Biochemist: What surface does this antibody Fv cover on its target, a secretion system C-terminal sorting domain-containing protein from Flavobacteriaceae?

The target: MEGFSIYPNPVSNNVFTISSASSLEKQVKLYNTVGTLVLDKIVSNKQRINVSHLNAGIYILRVIENNKTATRKLVIK

The starting Fv: VH: EVQLQQSGAELVKPGASVKLSCTASGFTSDDSYSHWVKQRPEQGLEWIGRINPENGLIKYDPKFQGKATITADTSSNSAYLQLSSLTSEDTAVYYCSRSEYYYSIMYWGQGTLVTVSA VL: DIQMTQSPSSLSASLGGKVTITCKASQDIDKSVAWYQHKPGKGPRLLIHYASRLHPGIPSRFSGSGSGRDYSFSISNLEPEDIATYYCLQNLLTSTFGGGTKLEIK

Co-folded model of the target and the binder:
Amino acid sequence: MEGFSIYPNPVSNNVFTISSASSLEKQVKLYNTVGTLVLDKIVSNKQRINVSHLNAGIYILRVIENNKTATRKLVIK
Amino acid sequence: EVQLQQSGAELVKPGASVKLSCTASGFTSDDSYSHWVKQRPEQGLEWIGRINPENGLIKYDPKFQGKATITADTSSNSAYLQLSSLTSEDTAVYYCSRSEYYYSIMYWGQGTLVTVSA
Amino acid sequence: DIQMTQSPSSLSASLGGKVTITCKASQDIDKSVAWYQHKPGKGPRLLIHYASRLHPGIPSRFSGSGSGRDYSFSISNLEPEDIATYYCLQNLLTSTFGGGTKLEIK
């Protein structure tokens, strides 16, 4: 996924943002360390994502955009 | 208690337009998506499209492009489906539905029957 | 666009029995599939989401599994209330229903 980034990471105030080179919609999936899906949303490029309902910890982030996928570690403080 | 209340049945003539409404109550999520689904007599369910009223993102199934227009009004917690240039193929039950924290549709309205008859 | 091929189109089974319905996606959908029960005159009812997660309030005799393109849904200990049409729905960026499976109980 060209130009993909997430910020801030670590997340310190319950919100993070994702972006890529494309303005296409993105499906954002977040998994805890045992593989349980804890968030699944459709977002626009550079949209803020609220994670205030999630405990502090390590998560796996998957972002899907037009058959392209990016995977990152997300840390929530 | 989460509820979706749809507008009443419609009997309309070919070539006309109709606008269906769906009003939600009991929802607590800021990130819910409104969907519309069609079912023709003796046929399966067809997804028409969705809208996120908070950011205005709209997506249609390609077969409903130009036929369907989905809108929302956050102040009344309502979603709308407008169908244009009605034909007999548009005779169906139309469901509104909502998804929340997960993109899976969790809540459904009772359905609105639209009958297109000359 | 993503196609969902649901099989079979109809089923007949005995009370207390078990049935299995399948959906095959035209591409990997990353477990982005839900299963619905639909009875005439009512809105559909969510049973399973994310391939295998039972929706709160749904009896555990309903189950789902699968990954990639291949997904299965099962009902065990069939009851008369299970007479309905069942649908899979993919939810990867867009949504597409399978063709449905009409369940009869004899």

Structural biologist: Mostly strands and adjoining loops, mixing charged and hydrophobic side chains with exposed backbone. Every structure and outcome here is a computed prediction, not an assay result. Numbering is sequential along each chain, and residues without VH or VL are the target's.

Biochemist: Take VH glutamate 100 to glutamine, where there is no steady contact, with VL leucine 92 to phenylalanine, against Ile64.

Structural biologist: That variant underperforms in silico. VL Phe92 still meets Ile64, but VH Tyr102 loses its hydrogen bond to the Leu37 backbone, which may contribute.

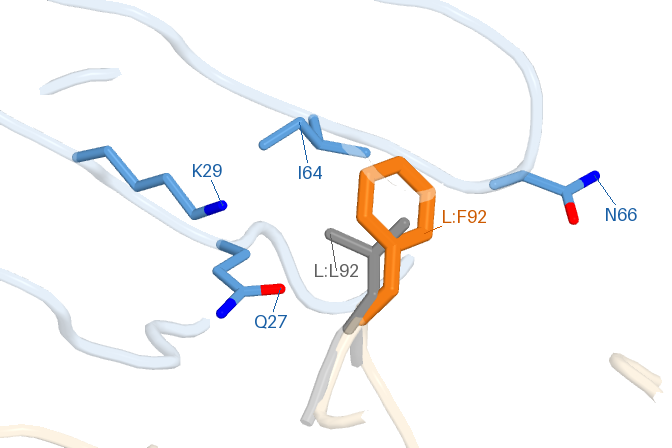
VL leucine 92 to phenylalanine near Ile64, with the old side chain gray, the new one orange and target residues blue. The close-ups each come from a single predicted structure, whose polar contacts are dashed; some don't hold up in repeat predictions, and the text doesn't count them.

Biochemist: What about VH tyrosine 102 to phenylalanine, VL glutamine 27 to asparagine and VL leucine 93 to phenylalanine?

Structural biologist: The tyrosine bonds to Leu37, the glutamine grazes Asn67, and the leucine lies against Lys26, Gln27, Glu65 and Asn66. The set is predicted to be deleterious. VL Phe93 shifts toward Glu25 and Ile42, while VH Phe102 lacks the hydroxyl for that bond, a possible cost.

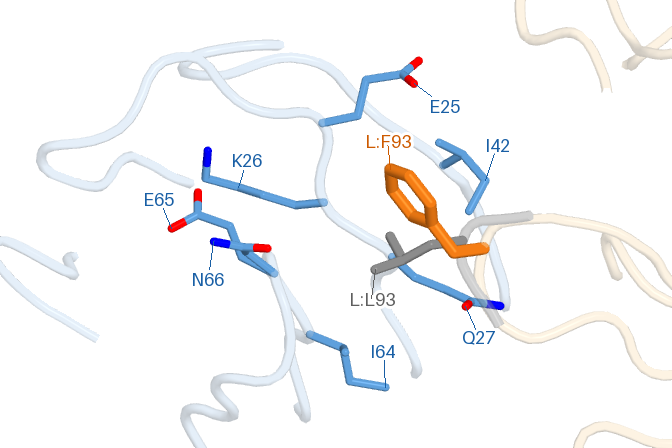
VL leucine 93 to phenylalanine among Glu25, Gln27 and Ile42.

Biochemist: Suppose both those phenylalanines accompany VH tyrosine 103 to arginine, where the ring covers Asp40 and Ile42 and the backbone pairs with Asp40.

Structural biologist: It underperforms badly in silico. No reliable binding mode emerges; perhaps arginine substitutes poorly for the ring.

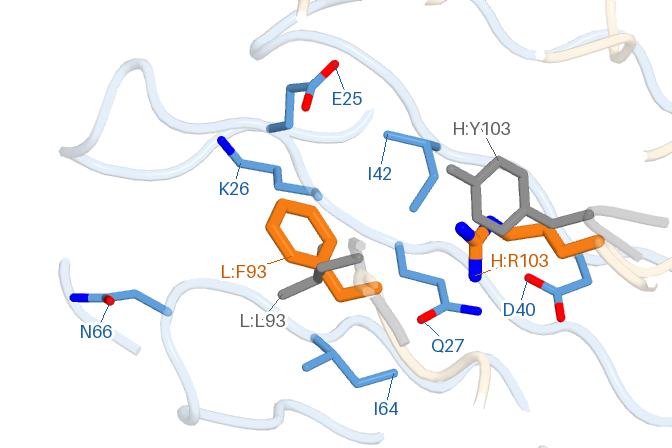
VL leucine 93 to phenylalanine and VH tyrosine 103 to arginine near Gln27, Asp40 and Ile42.

Biochemist: And VH tyrosine 103 to lysine, VL leucine 93 to tyrosine and VL serine 32 to tyrosine, whose serine hydrogen-bonds to Lys29?

Structural biologist: Strongly deleterious, by prediction. The Fv cannot be placed with confidence, so contacts offer no explanation.

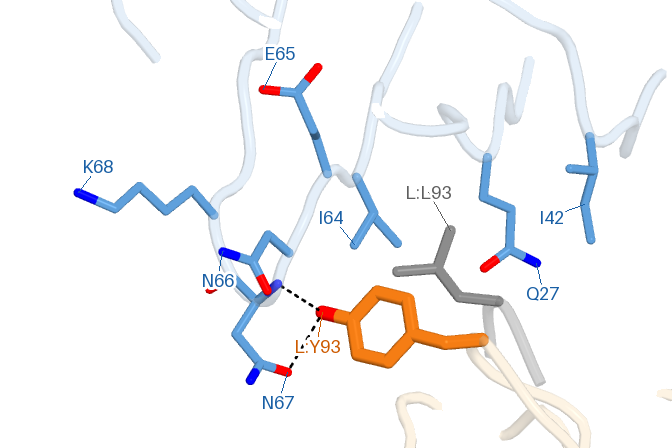
VL leucine 93 to tyrosine near Gln27, Ile64 and Asn66.

Biochemist: Consider VH tyrosine 103 to arginine, VL leucine 93 to serine and VL tyrosine 50 to phenylalanine.

Structural biologist: VL Tyr50 bonds to Tyr31 and rests on it and Leu37. This variant falls far behind in silico, again with uncertain placement. Losing a hydroxyl and two hydrophobic groups may be too much.

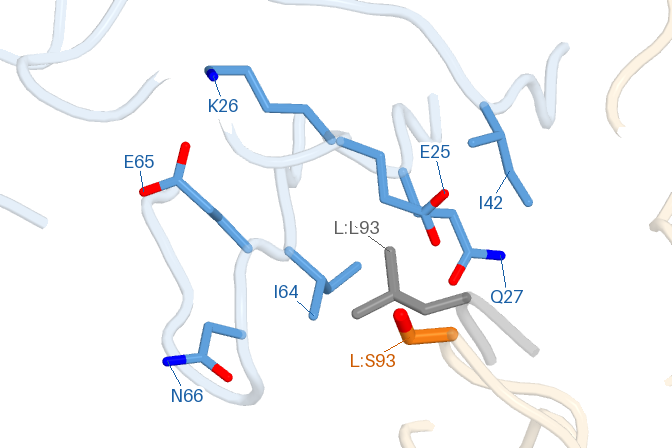
VL leucine 93 to serine near Lys26, Gln27 and Ile64.

Biochemist: How about VH asparagine 52 to aspartate, VL arginine 53 to glutamine and VL leucine 93 to phenylalanine?

Structural biologist: The asparagine has no regular partner; the arginine bonds to the Leu37 backbone. The combination is predicted to be beneficial and becomes the parent sequence. VL Gln53 keeps that bond and adds Thr36, VH Asp52 brushes Gln47, and VL Phe93 spans Glu25 to Gln27 and Ile64. Broader packing may help, though VL Phe93 also appeared in weaker variants.

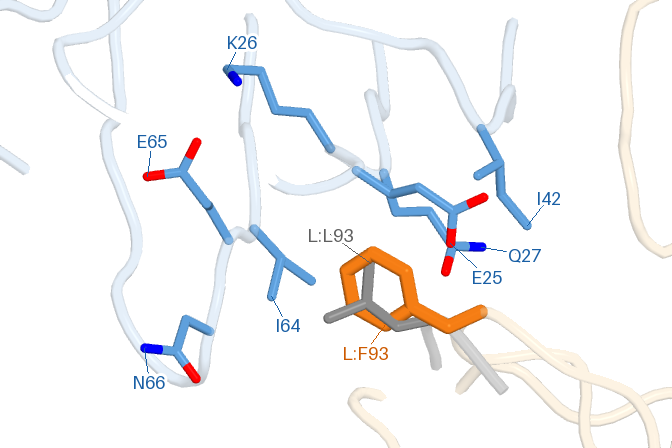
VL leucine 93 to phenylalanine beside Glu25, Lys26, Gln27 and Ile64.

Biochemist: VH Tyr33 bonds to Ile42's backbone, and VL Asn91's backbone to Gln27. What of VH tyrosine 33 to threonine with VL asparagine 91 to threonine?

Structural biologist: The pair outperforms in silico, and both are carried forward. VL Thr91 retains its bond. VH Thr33 loses contact, but VH Asn55 and VL Phe93 now engage Ile42, perhaps compensating.

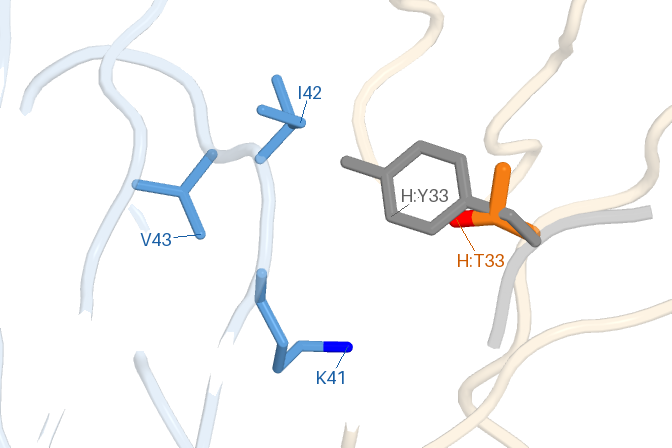
VH tyrosine 33 to threonine near Lys41, Ile42 and Val43.

Biochemist: Then VH threonine 33 to tyrosine, VH glutamate 100 to glutamine, which now skims Lys41, and VL serine 32 to aspartate, at Lys29?

Structural biologist: The prediction is sharply deleterious. VL Asp32 forms a salt bridge with Lys29 but sits close to Asp40, suggesting repulsion. VH Tyr33 regains its bond, while VH Arg50 loses Glu25.

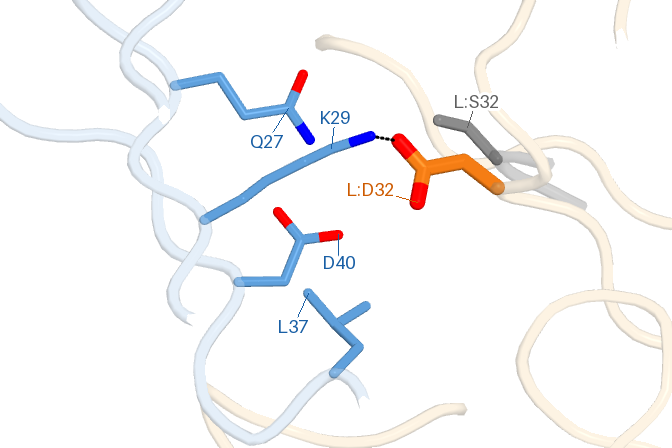
VL serine 32 to aspartate near Lys29 and Asp40.

Biochemist: And VH asparagine 55 to tyrosine, VH glutamate 100 to aspartate and VL aspartate 30 to glutamine?

Structural biologist: VH Asn55 bonds to Ile42 and Gln47; VL Asp30 pairs with Arg62. This is predicted to be neutral, so the parent sequence stays. VH Tyr55 only leans on Gln47, VL Gln30 hydrogen-bonds to Arg62, and VH Asp100's backbone reaches Lys41. Gains and losses may cancel.

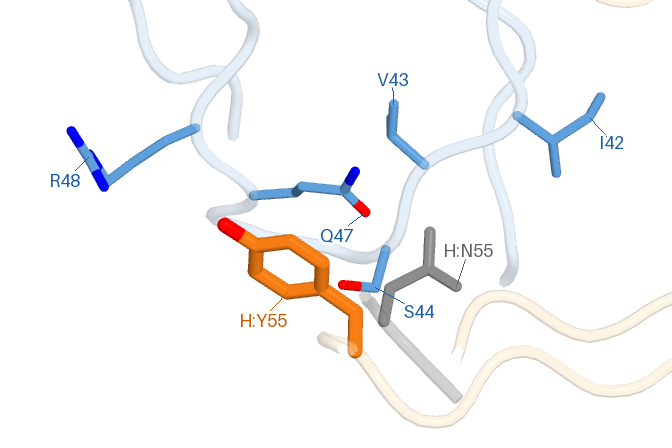
VH asparagine 55 to tyrosine near Ile42, Ser44 and Gln47.

Biochemist: What if VH asparagine 55 to tyrosine joins VH glutamate 100 to tyrosine and VH tyrosine 103 to lysine, over Asp40 and Ile42?

Structural biologist: That underperforms in silico. VH Lys103 preserves the tyrosine's contacts and VH Tyr100's backbone bonds to Lys41, but the salt bridge from VH Lys59 to Glu25 disappears. The cause is unclear.

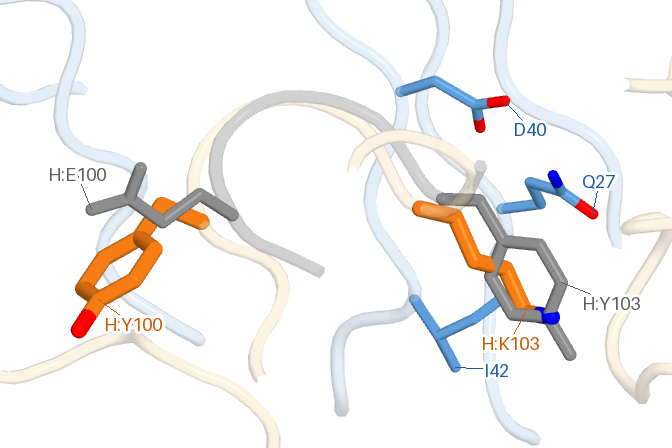
VH tyrosine 103 to lysine and glutamate 100 to tyrosine near Asp40 and Ile42.

Biochemist: Within VH, take asparagine 55 to isoleucine, tyrosine 102 to phenylalanine and tyrosine 103 to asparagine, at Gln47, Leu37 and Asp40 respectively.

Structural biologist: The predicted effect is neutral. VH Ile55 gives up hydrogen bonds, VH Phe102 covers Leu37 through Leu39, and VH Asn103 still pairs with Asp40. Backbone pairing apparently needs no ring.

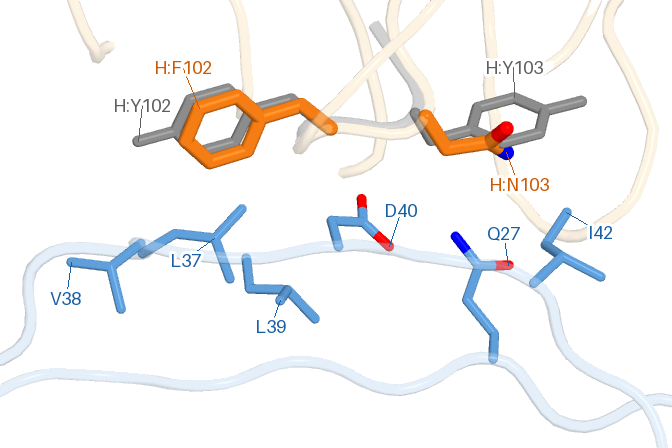
VH tyrosine 102 to phenylalanine and tyrosine 103 to asparagine along Leu37 to Ile42.

Biochemist: How do VH threonine 33 to tyrosine, VH glutamate 100 to glutamine and VL leucine 92 to phenylalanine fare?

Structural biologist: The old residues offer little: nothing steady, a brush with Lys41, and light contact with Gln27 and Ile64, respectively. This variant outperforms in silico, becoming the parent sequence. VH Tyr33 bonds to Ile42, VH Gln100's backbone to Lys41, and VL Phe92 settles on Ile64, while VH Glu54 gains Arg48. The latter two replacements underperformed in the starting Fv, so context seems to matter.

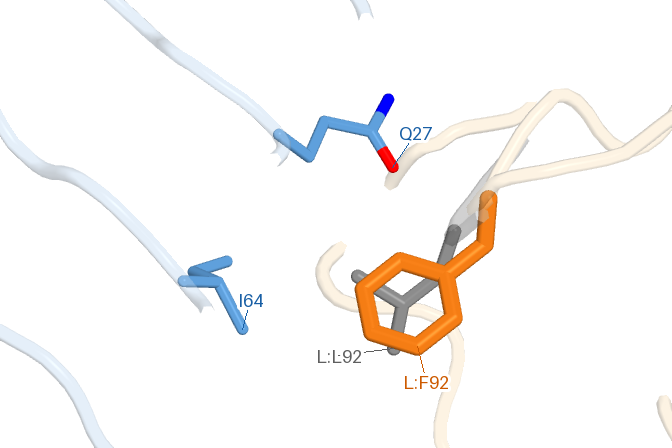
VL leucine 92 to phenylalanine beside Gln27 and Ile64.

Biochemist: What about VH aspartate 31 to leucine, VH tyrosine 103 to lysine and VL threonine 91 to leucine, whose backbones bond to Lys41, Asp40 and Gln27?

Structural biologist: They are predicted to be highly deleterious. Both leucines lose those bonds, which probably outweighs VH Lys103's new salt bridge with Asp40.

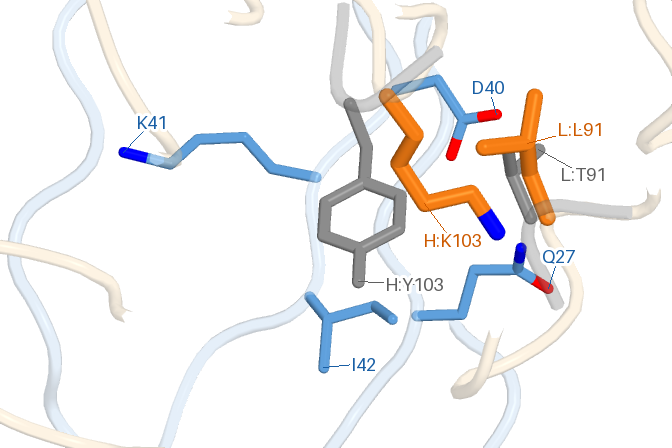
VH tyrosine 103 to lysine and VL threonine 91 to leucine near Gln27 and Asp40.

Biochemist: And VH aspartate 52 to glutamine with VH tyrosine 102 to isoleucine?

Structural biologist: The aspartate bonds to Gln47; the tyrosine covers Leu37 through Leu39 and bonds to Val38's backbone. In silico, the pair underperforms by a wide margin. Both new residues contact Ile42 instead, suggesting a shifted fit that abandons the hydrophobic stretch.

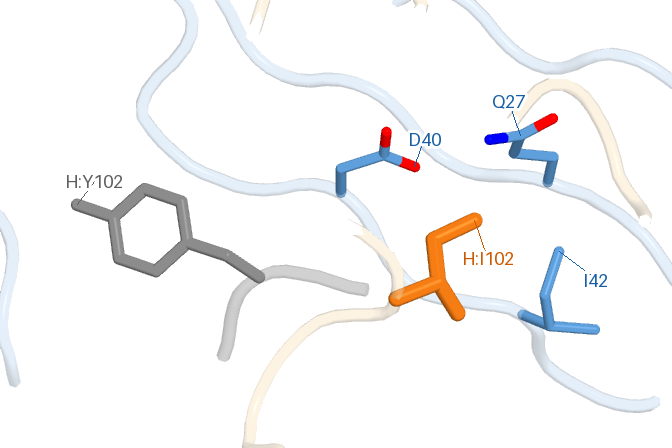
VH tyrosine 102 to isoleucine near Asp40 and Ile42, with the old binder laid onto the new pose.

Biochemist: Consider VH tyrosine 33 to lysine, at Ile42, with VH leucine 57 to glutamine, which grazes Ser44.

Structural biologist: A large predicted loss, with no dependable placement. Threonine was tolerated at VH 33, so the trouble might be positive charge near Lys41.

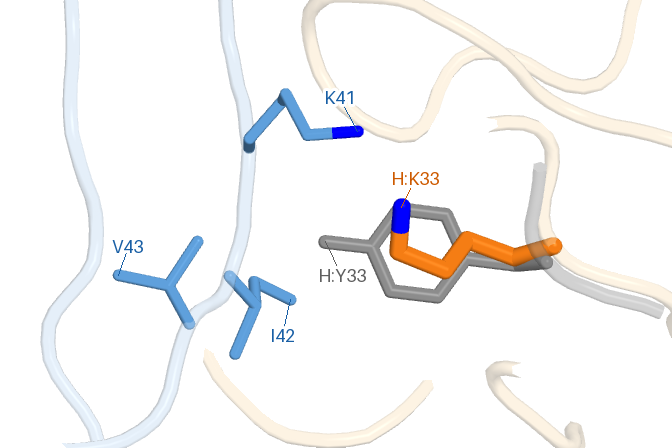
VH tyrosine 33 to lysine near Lys41 and Ile42, with the variant laid onto the earlier design's pose.

Biochemist: What of VH asparagine 55 to histidine, VH tyrosine 103 to tryptophan and VL phenylalanine 92 to glutamate?

Structural biologist: The originals bond to Ser44 and Gln47, pair with Asp40, and rest on Ile64, respectively. The variant underperforms severely in silico. VH Trp103 keeps its pairing, but VH His55 loses Ser44, and VL Glu92 scarcely reaches Ile64, probably a poor partner for a carboxylate.

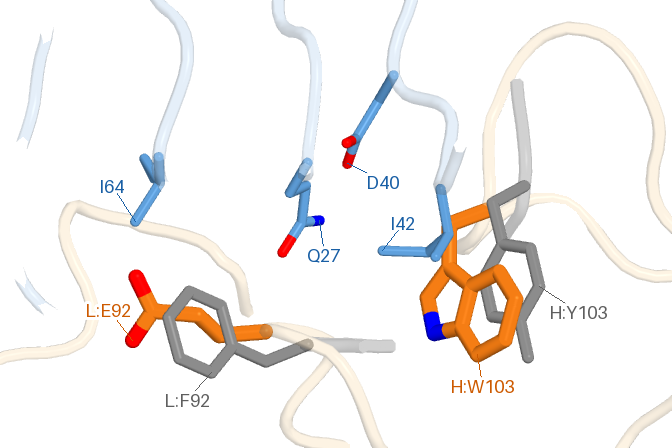
VH tyrosine 103 to tryptophan and VL phenylalanine 92 to glutamate near Asp40, Ile42 and Ile64.

Biochemist: And VH leucine 57 to proline, by Ser44, with VL phenylalanine 93 to proline, whose ring meets Ile64 and whose backbone bonds to Gln27?

Structural biologist: These are predicted to be very deleterious. VH Pro57 still skims Ser44, but VL Pro93 loses all steady contact, plausibly because proline lacks both the broad ring and a backbone NH.

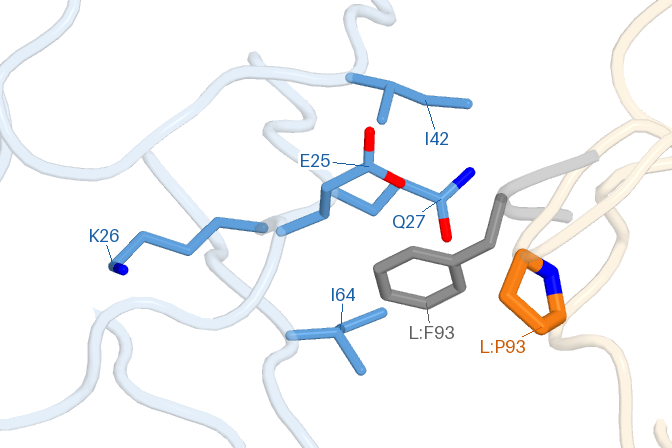
VL phenylalanine 93 to proline near Glu25, Gln27 and Ile64.

Biochemist: Take VH aspartate 31 to leucine, VH tyrosine 102 to threonine and VL serine 32 to threonine, at Lys41, the Leu37 stretch and Lys29.

Structural biologist: It underperforms heavily in silico. VL Thr32 keeps Lys29, but VH Leu31 disengages and VH Thr102 moves to Asp40 and Ile42. As with isoleucine, losing the ring may shift the loop.

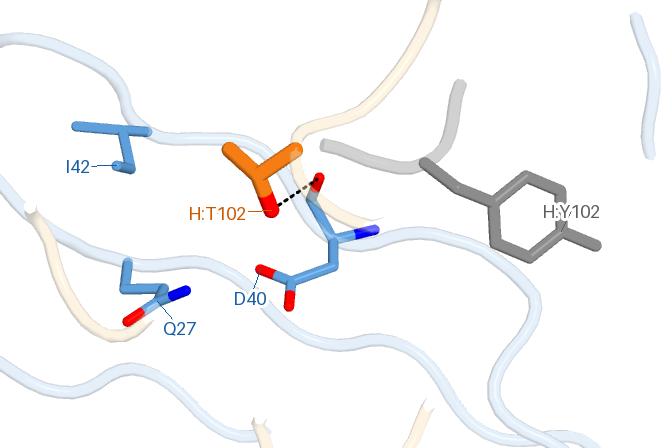
VH tyrosine 102 to threonine near Asp40 and Ile42, with the old binder laid onto the new pose.

Biochemist: Which design is best overall?

Structural biologist: The one with VH Asp52 and Gln100 and VL Gln53, Thr91, Phe92 and Phe93, with VH Tyr33 restored. It far outperforms the start in silico, with a confidently modelled interface.

Its sequence: VH: EVQLQQSGAELVKPGASVKLSCTASGFTSDDSYSHWVKQRPEQGLEWIGRIDPENGLIKYDPKFQGKATITADTSSNSAYLQLSSLTSEDTAVYYCSRSQYYYSIMYWGQGTLVTVSA VL: DIQMTQSPSSLSASLGGKVTITCKASQDIDKSVAWYQHKPGKGPRLLIHYASQLHPGIPSRFSGSGSGRDYSFSISNLEPEDIATYYCLQTFFTSTFGGGTKLEIK

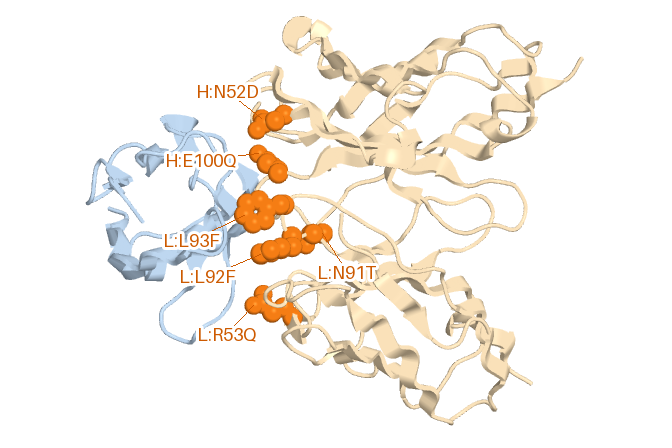
The final complex, with the target pale blue, the binder pale orange and side chains differing from the start as orange spheres.

Biochemist: So what does this target want?

Structural biologist: No replacement was examined alone, but the predictions favor backbone pairing of VH 101 and 103 with Asp40, and an aromatic VH 102 over Leu37 through Leu39. They favor phenylalanines at VL 92 and 93 against Ile64, with backbone bonds from VL 91 and 93 to Gln27. Around that core, VH Arg50 and Lys59 complement Glu25, VL Asp30 meets Lys29 and Arg62, and a small hydroxyl at VL 32 bonds to Lys29. They disfavor variants with positive charge at VH 33 or 103, acids at VL 32 or 92, leucine at VH 31, branched residues at VH 102, or proline at VL 93.